Mutating an antibody Fv against a TFIIB-type domain-containing protein

The target is a TFIIB-type domain-containing protein from Terriglobia.

Target sequence: MKTRKLEIACPQCGSKEVFYSCTPGCCFNHVCSDCGTTFEPATTATGRTAQGIIPPDPLPDATDPTAECARCTSTEVYMTPDGACVCAKCGSLLTLELTEIAPG

Starting Fv, numbered sequentially along each chain: VH: QVQLVQSGAEVKKPGASVKVSCKASGYTPISSFINWMRQAPGQGLEWMGWINTLRGDTKYADKFQGRVTFTLDTSISTAYMELSRLRSDDTAVYYCARKNFTVDALAYWGQGTLVTVSS VL: DVVMTQSPLSLPVTLGQPASISCRSSQSVVDFVGKDWLHWYLQKPGQSPQLLIYKASNRASGVPDRFSGSGSGTDFTLKISRVEAEDVGVYYCMQDQETPWTFGQGTKLEIK

Folding the sequences together gives this model.
């Protein structure tokens, strides 16, 4: 199963121009560069696993979207061909939920 | 900077329970999972499990299943580890720890809480 | 459970000389993409463990380049090119590929 880097759409405006960001004095997890909304992705394990995971090539860089596997805590979470999420460390199939971070 | 501050040392009798707190302060991109380890005097480290602070899910090492409970009080940014039916071989320093989000490894550790179980 | 075996358990070293610590896991700690889930920690006297090396060979932030990690699969090595007085403490390897996550027994490094 070939995978892609994690793709996250902004929960406010739907833009895929989403980046992982942390600056001094800031705890923002992800930022939409089109509307400025900040949010934190979380995963839930479906209880199913996948086999034969092939990581993205190239691997994600430091500003690419990321999430934590709910089962094994790894950040090696990638997109499957059919748009689901999978953990490359433990093979868990995951669903993604986004929580908007309130300013202040 | 990330700081994990744990509650003070405790002395307990066999059969009792102990509840150790871990309060997070200072935020950077850190894992939402809080891990618990222990270290008996003069010995190595032992992983006890984790709690997901976003969802409340827990994972316990089989050795501690049924004796350990992890909980959260999100209003004060504090996680708890409770170990019941204490035995003398539960005497240890107990640590909470969190991963650095980008390196995906335990990088932030509390100062440790000594729990002594003696008659 | 994955058993992590360190060697040596006691390591007296002359200041300025190299040091090497071996860690062997009872089974592979490699994930589906070929990464080794093996980390090295230093616990200085009276302190909490501090991360030195993550995923076999990557130095953590602020760790001097005299520390290096190598190996793959089940056989891993931590090297210190020139030991300094501040390196005294107990070194642990740790795997987090499979639960329960497990640590080696520790290697106590002392200046002789």
């Amino acid at each position: 199963m070939k995978t892609r880097k994690l793709e996250i759409a902004c929960p406010q405006c739907g833009s895929k121009e989403v980046f992982y960001s942390c600056t001094p004095g800031c705890c923002f997890n992800h930022v939409c560069s089109d509307c400025g909304t900040t949010f934190e992705p979380a995963t839930t394990a479906t209880g199913r696993t996948a086999q034969g995971i092939i990581p993205p090539d190239p691997l994600p860089d430091a500003t690419d979207p990321t999430a934590e596997c709910a089962r094994c805590t790894s950040t090696e979470v990638y997109m499957t061909p059919d748009g689901a999420c999978v953990c490359a460390k433990c093979g868990s199939l995951l669903t993604l939920e986004l929580t908007e971070i309130a300013p202040g | 900077q990330v700081q994990l501050v744990q509650s003070g040392a405790e002395v307990k009798k066999p059969g009792a329970s102990v509840k150790v707190s871990c309060k997070a302060s200072g935020y950077t991109p850190i894992s939402s999972f809080i891990n618990w380890m222990r270290q008996a005097p003069g010995q190595g480290l032992e992983w006890m499990g984790w709690i997901n602070t976003l969802r409340g899910d827990t994972k316990y090492a089989d050795k501690f299943q049924g004796r350990v409970t992890f909980t959260l009080d999100t209003s004060i940014s504090t996680a708890y580890m409770e170990l019941s039916r204490l035995r003398s071989d539960d005497t240890a320093v107990y640590y909470c720890a969190r991963k650095n989000f980008t390196v995906d490894a335990l990088a932030y550790w509390g100062q440790g809480t000594l729990v002594t179980v003696s008659s | 459970d994955v058993v992590m075996t360190q060697s040596p358990l006691s390591l007296p070293v002359t200041l300025g000389q190299p040091a090497s610590i071996s860690c062997r896991s009872s089974q592979s700690v490699v994930d589906f993409v070929g990464k080794d889930w093996l980390h090295w920690y230093l616990q200085k006297p009276g302190q909490s463990p501090q991360l030195l090396i993550y995923k076999a060979s990557n130095r953590a932030s602020g760790v001097p380049d005299r520390f290096s990690g190598s190996g793959s699969g089940t056989d891993f090595t931590l090297k210190i090119s020139r030991v300094e007085a501040e390196d005294v403490g107990v070194y642990y390897c740790m795997q987090d590929q499979e639960t329960p996550w497990t640590f080696g027994q520790g290697t106590k490094l002392e200046i002789k």

All structures and binding outcomes here are computed predictions, with no affinity measurements behind them.

1. Q: Is the light-chain Trp37Tyr mutant predicted to bind the target more tightly than the starting design? A: No, predicted binding is essentially unchanged. This framework tryptophan rests against target Glu76 and Lys89. Tyrosine stays against Lys89 and hydrogen-bonds to Glu76, while heavy-chain Asp104 loses its hydrogen bonds to target Thr75. Gain and loss may cancel, and the starting design remains the current lead.

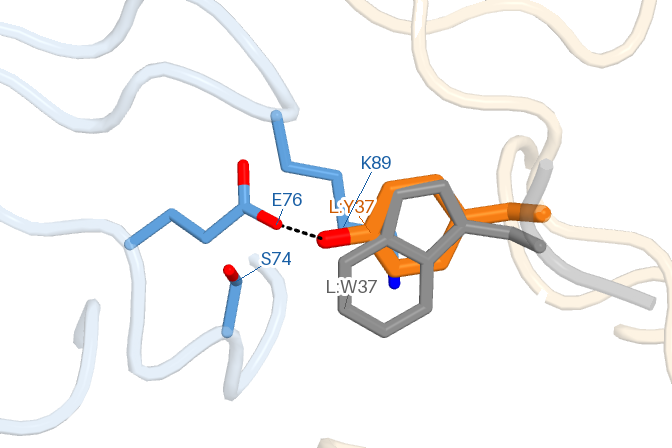
Light-chain Trp37Tyr near target Ser74, Glu76 and Lys89, with the old side chain gray, the new one orange and target residues blue. In every panel, a dashed line is a polar contact in that particular model; only those that persist from model to model count as bonds in the text.

2. Q: If heavy-chain Leu54Arg + Thr102Arg were the only difference from the current lead, would binding remain the same? A: Yes, it is predicted to. In CDR-H2, Arg54 keeps leucine's contact with target Glu40 and adds a salt bridge to it. In CDR-H3, where Thr102 has no stable partner, arginine meets target Ala62 and Thr66 and hydrogen-bonds to the backbone of Ala62 and Asp64. These added contacts do not explain the flat result, and the pair is set aside.

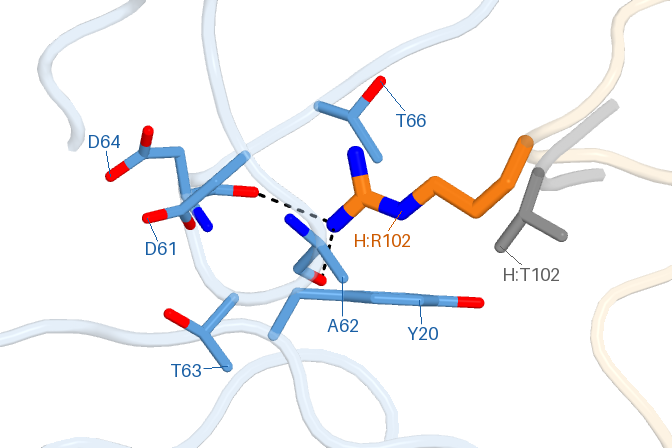
Heavy-chain Thr102Arg with target Tyr20, Ala62, Asp64 and Thr66.

3. Q: Is heavy-chain Asp104Ile + light-chain Asp96Thr likely to make the binder stickier toward the target? A: No, it is predicted to be far less sticky. Asp104 in CDR-H3 hydrogen-bonds to target Ser74 and Thr75, and the backbone of Asp96 in CDR-L3 bonds to target Lys89. The mutant cannot be placed reliably on the target. Isoleucine's side chain cannot hydrogen-bond, a plausible cause, though either mutation could be responsible.

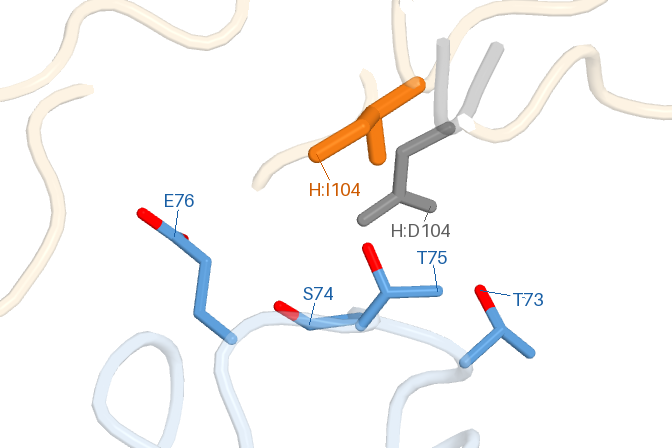
Heavy-chain Asp104Ile beside target Thr73, Ser74, Thr75 and Glu76.

4. Q: Is binding preserved, improved, or reduced following heavy-chain Leu54Phe + Phe101Asn? A: Preserved, in the prediction. Phe54 extends leucine's contact with target Glu40 to Ala42 and Thr99. In CDR-H3, Phe101 lies against target Tyr20, Thr66, Glu68 and Thr75, whereas asparagine touches Phe28 and Thr75 and bonds to the latter through its backbone. The ring at 101 seems dispensable, at least alongside Phe54. Neither mutation is kept.

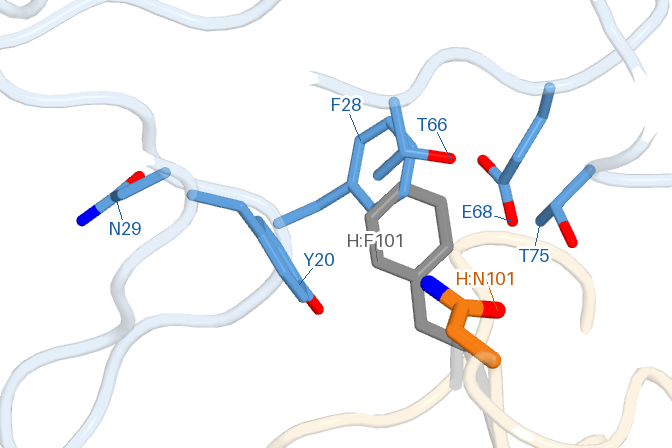
Heavy-chain Phe101Asn among target Tyr20, Phe28, Glu68 and Thr75.

5. Q: What does heavy-chain Phe33Lys + light-chain Asp31Ser do to the interaction? A: It greatly loosens the modelled interaction. Phe33 in CDR-H1 sits against target Glu68 and Thr73. Asp31 in CDR-L1 touches target Lys89 and lies near the like charge of Glu76. No dependable bound structure emerges for the mutant. Serine should ease that repulsion, so suspicion falls on exchanging a flat ring for a flexible, charged lysine.

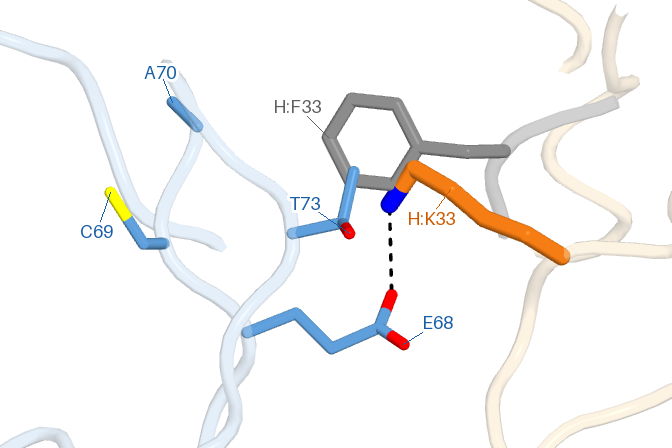
Heavy-chain Phe33Lys with target Glu68, Cys69, Ala70 and Thr73.

6. Q: Does the heavy-chain Phe33Tyr + Lys99Asn mutant bind more tightly than the current lead? A: No, computed binding is essentially unchanged. Tyrosine keeps the ring against target Glu68 and Thr73. In CDR-H3, Lys99 hydrogen-bonds to target Thr73 but sits near the positive target Lys89, while asparagine only grazes Thr73. Removing the repulsion may offset the lost bond. The current lead stands.

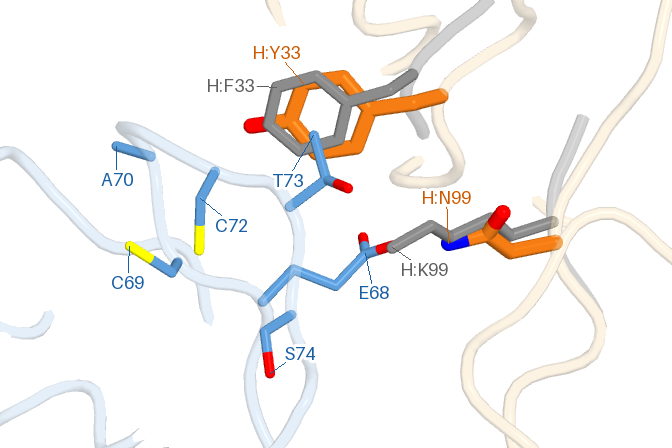
Heavy-chain Phe33Tyr + Lys99Asn near target Glu68, Thr73 and Ser74.

7. Q: If heavy-chain Phe33Leu + Arg55Lys were the only difference from the current lead, would binding remain the same? A: No, it is predicted to decrease sharply. The ring against target Glu68 and Thr73 goes, as does the CDR-H2 arginine that hydrogen-bonds to target Thr44 and forms a salt bridge with Glu97. The mutant's placement is too uncertain to read contacts from. Hydrophobicity and charge are conserved, which suggests that shape matters at one or both positions.

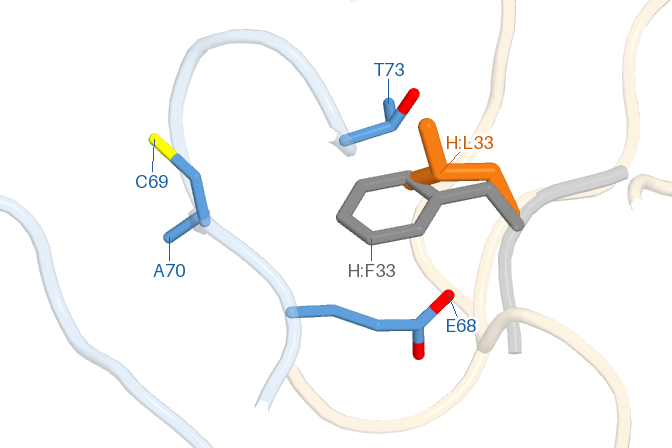
Heavy-chain Phe33Leu, laid onto the earlier design's pose, with target Glu68, Ala70 and Thr73.

8. Q: Is heavy-chain Lys99Tyr + Phe101Tyr likely to make the binder stickier? A: No, it is expected to be much less sticky. The mutations replace the lysine bonded to target Thr73 and add a hydroxyl to the ring lying against target Tyr20, Thr66, Glu68 and Thr75. Extra bulk may crowd CDR-H3, but without a trustworthy model of the complex this remains a guess.

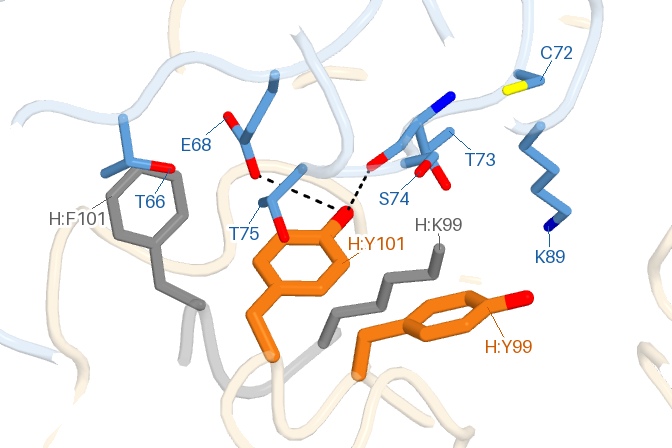
Heavy-chain Lys99Tyr + Phe101Tyr among target Thr66, Glu68, Thr73, Thr75 and Lys89.

9. Q: Is binding preserved, improved, or reduced following heavy-chain Trp50Gln + Arg55Asn? A: Reduced, by prediction. In CDR-H2, Trp50 leans on target Thr73, which glutamine scarcely reaches. The short, neutral Asn55 gives up arginine's links to target Thr44 and Glu97. Heavy-chain Lys59 gains a hydrogen bond to the backbone of target Arg71, apparently too little to compensate.

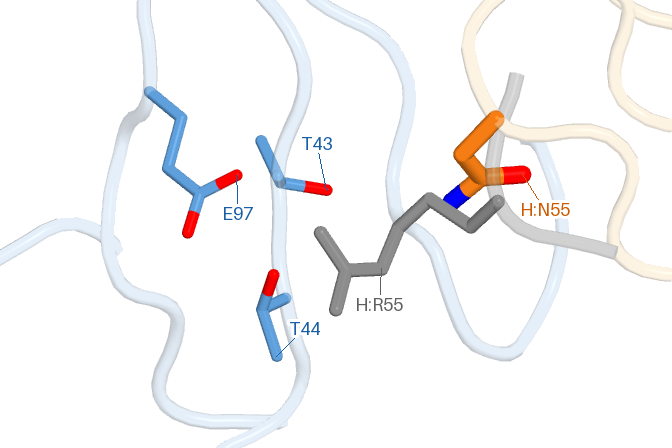
Heavy-chain Arg55Asn with target Thr43, Thr44 and Glu97.

10. Q: What does light-chain Phe32Asp + Lys35Leu do to the interaction? A: Nothing notable; the predicted interaction holds. In CDR-L1, Phe32 contacts target Ile53, Cys90 and Gly91 and shares a backbone hydrogen bond with Ala88, whereas aspartate only skims that area. Leu35 loses lysine's salt bridge to target Glu76. These contacts appear to contribute little on balance, and the starting design is still the current lead.

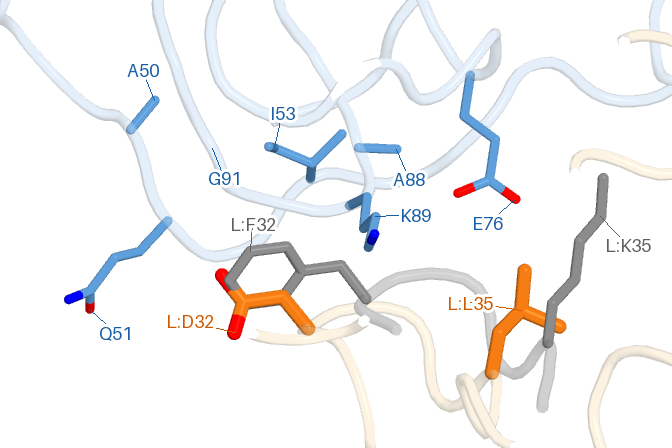
Light-chain Phe32Asp + Lys35Leu near target Ile53, Glu76, Ala88 and Gly91.

11. Q: Does the heavy-chain Ser32Arg + Phe101Ile mutant bind more tightly than the current lead? A: Yes, it is predicted to bind more tightly. In CDR-H1, Arg32 loses serine's side-chain hydrogen bond to target Glu68 but keeps the backbone one. It also forms a salt bridge with target Glu40, touches Phe28 and bonds to the Cys27 backbone. Ile101 retains target Tyr20 and Thr75, trades Thr66 and Glu68 for Phe28, and bonds to Thr75 through its backbone. Charge pairing and a better fit may both help, and the two mutations enter the current lead together.

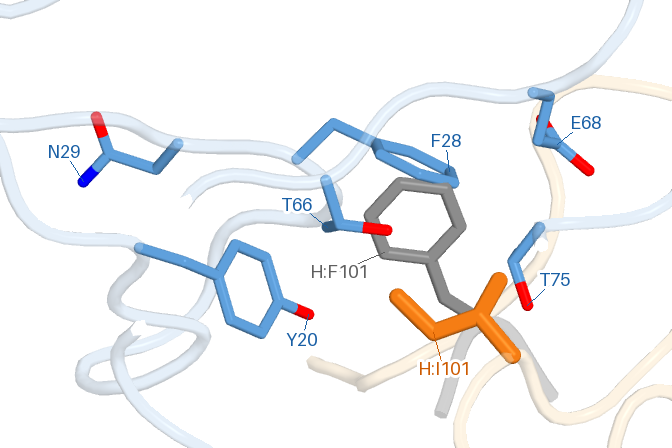
Heavy-chain Phe101Ile among target Tyr20, Phe28, Thr66, Glu68 and Thr75.

12. Q: If heavy-chain Phe33Val + light-chain Val33Leu were the only difference from the current lead, would binding remain the same? A: No, computed binding falls steeply. Heavy-chain Phe33 covers target Glu68 and Thr73, and light-chain Val33 in CDR-L1 nestles against target Ile53, Pro55 and Ala88. The mutant has no reliable bound arrangement. Ring loss again accompanies a large drop, although the longer leucine could also fit poorly.

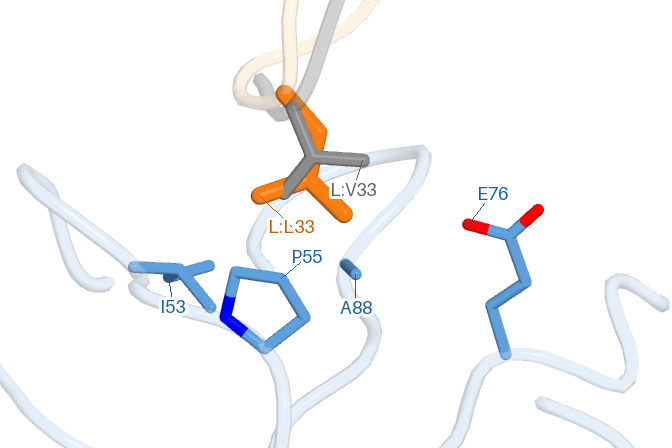
Light-chain Val33Leu with target Ile53, Pro55, Glu76 and Ala88.

13. Q: Is heavy-chain Thr102Arg + light-chain Phe32Leu likely to make the binder stickier? A: Yes, it is predicted to be stickier. Unlike threonine, Arg102 lies against target Tyr20 and Ala62 and hydrogen-bonds to the Ala62 backbone. Leu32 keeps only target Cys90 among phenylalanine's partners, and light-chain Gln97 loses its bond to the backbone of target Lys89. The contacts point toward arginine, but it brings no gain in mutant 2, so leucine or the altered surroundings may matter. Both mutations are carried forward.

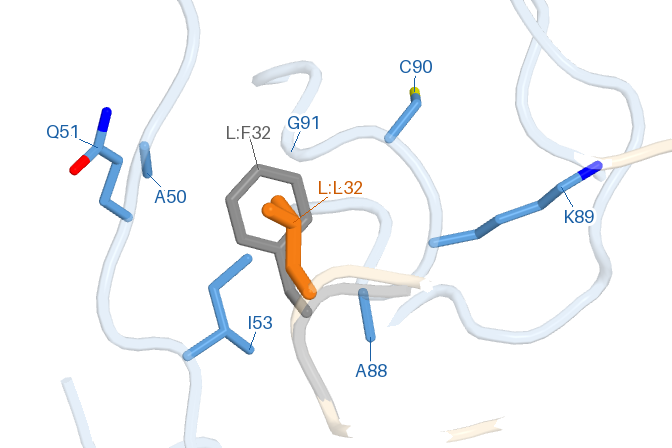
Light-chain Phe32Leu near target Gln51, Ile53, Cys90 and Gly91.

14. Q: Is binding preserved, improved, or reduced following light-chain Thr99Tyr? A: Improved, according to the prediction. Thr99 in CDR-L3 makes no lasting target contact, while tyrosine hydrogen-bonds to the backbone of target Arg71. The longer side chain probably carries its hydroxyl across a gap that threonine cannot span. As the only change, it earns the credit and joins the current lead.

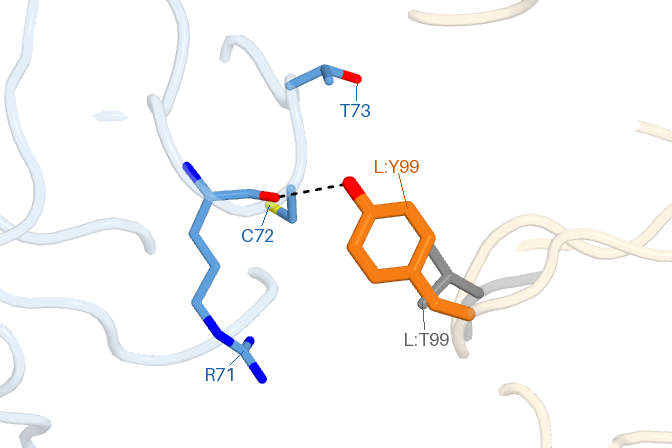
Light-chain Thr99Tyr beside target Arg71, Cys72 and Thr73.

15. Q: What does heavy-chain Asp57Tyr + light-chain Lys55Tyr do to the interaction? A: It loosens the predicted interaction. Asp57 in CDR-H2 merely brushes target Ala70, while Lys55 in CDR-L2 forms a salt bridge with target Glu76. Neither tyrosine finds a steady partner, and heavy-chain Asp104 loses its hydrogen bond to target Ser74. The missing salt bridge is a plausible cause, though losing a different one to Glu76 is tolerated in mutant 10.

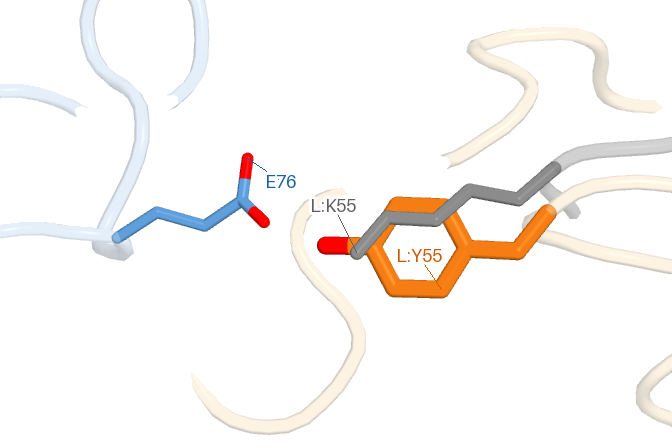
Light-chain Lys55Tyr with target Glu76.

16. Q: Does the heavy-chain Asp104Tyr + light-chain Trp101Gln mutant bind more tightly than the current lead? A: No; predicted binding is far weaker. Tyr104 still hydrogen-bonds to target Thr75 but lacks aspartate's bonds to Ser74 and the Thr75 backbone. In CDR-L3, glutamine loses tryptophan's contact with target Thr73. Both mutations strip contacts from the same target loop, which may explain the size of the drop.

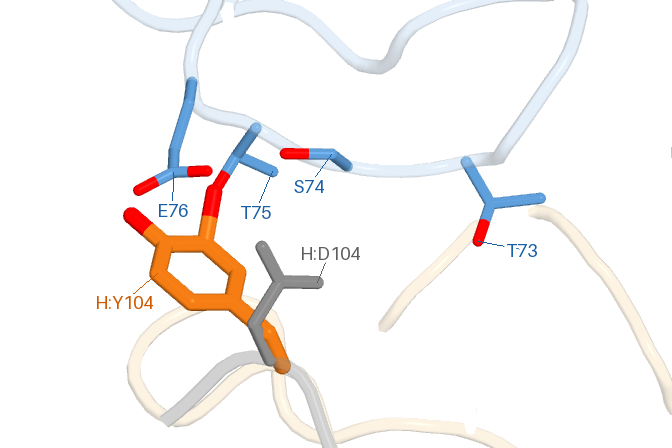
Heavy-chain Asp104Tyr beside target Thr73, Ser74, Thr75 and Glu76.

The best design overall is mutant 14, predicted to bind far better than the start, with a confidently modelled interface. It carries heavy-chain Ser32Arg + Phe101Ile + Thr102Arg and light-chain Phe32Leu + Thr99Tyr.

Final sequence: VH: QVQLVQSGAEVKKPGASVKVSCKASGYTPISRFINWMRQAPGQGLEWMGWINTLRGDTKYADKFQGRVTFTLDTSISTAYMELSRLRSDDTAVYYCARKNIRVDALAYWGQGTLVTVSS VL: DVVMTQSPLSLPVTLGQPASISCRSSQSVVDLVGKDWLHWYLQKPGQSPQLLIYKASNRASGVPDRFSGSGSGTDFTLKISRVEAEDVGVYYCMQDQEYPWTFGQGTKLEIK

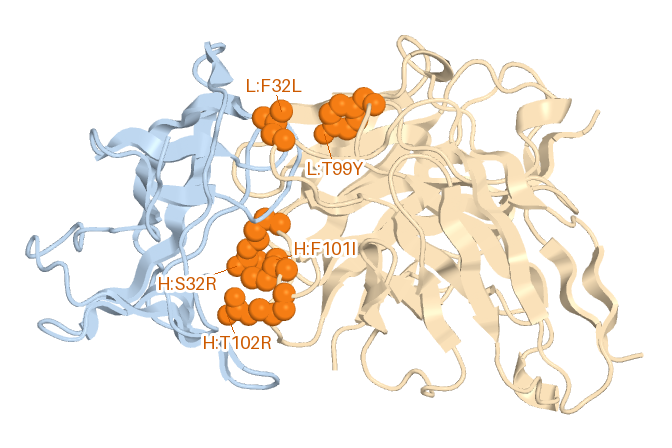
The whole final complex, with the target pale blue, the binder pale orange and side chains that differ from the start as orange spheres.

The predictions favor a binder that surrounds the target loop from Glu68 to Glu76. That means aromatic rings at heavy-chain 33 and 50 and light-chain 101 against target Thr73, a compact aspartate at heavy-chain 104 for target Ser74 and Thr75, and tyrosine at light-chain 99 to reach the target Arg71 backbone. They also favor positive partners for the target's glutamates: heavy-chain Arg32 for Glu40, heavy-chain Arg55 for Glu97 and light-chain Lys55 for Glu76. Heavy-chain Ile101 and Arg102 suit the patch around target Tyr20, while light-chain 32 needs no ring.

Apart from light-chain Tyr99, these preferences are inferred from paired mutations. Within that limit, the predictions argue against a nonaromatic residue at heavy-chain 33, a hydrophobic or bulky one at heavy-chain 104, tyrosines together at heavy-chain 99 and 101, and removing the positive charge at position 55 of either chain.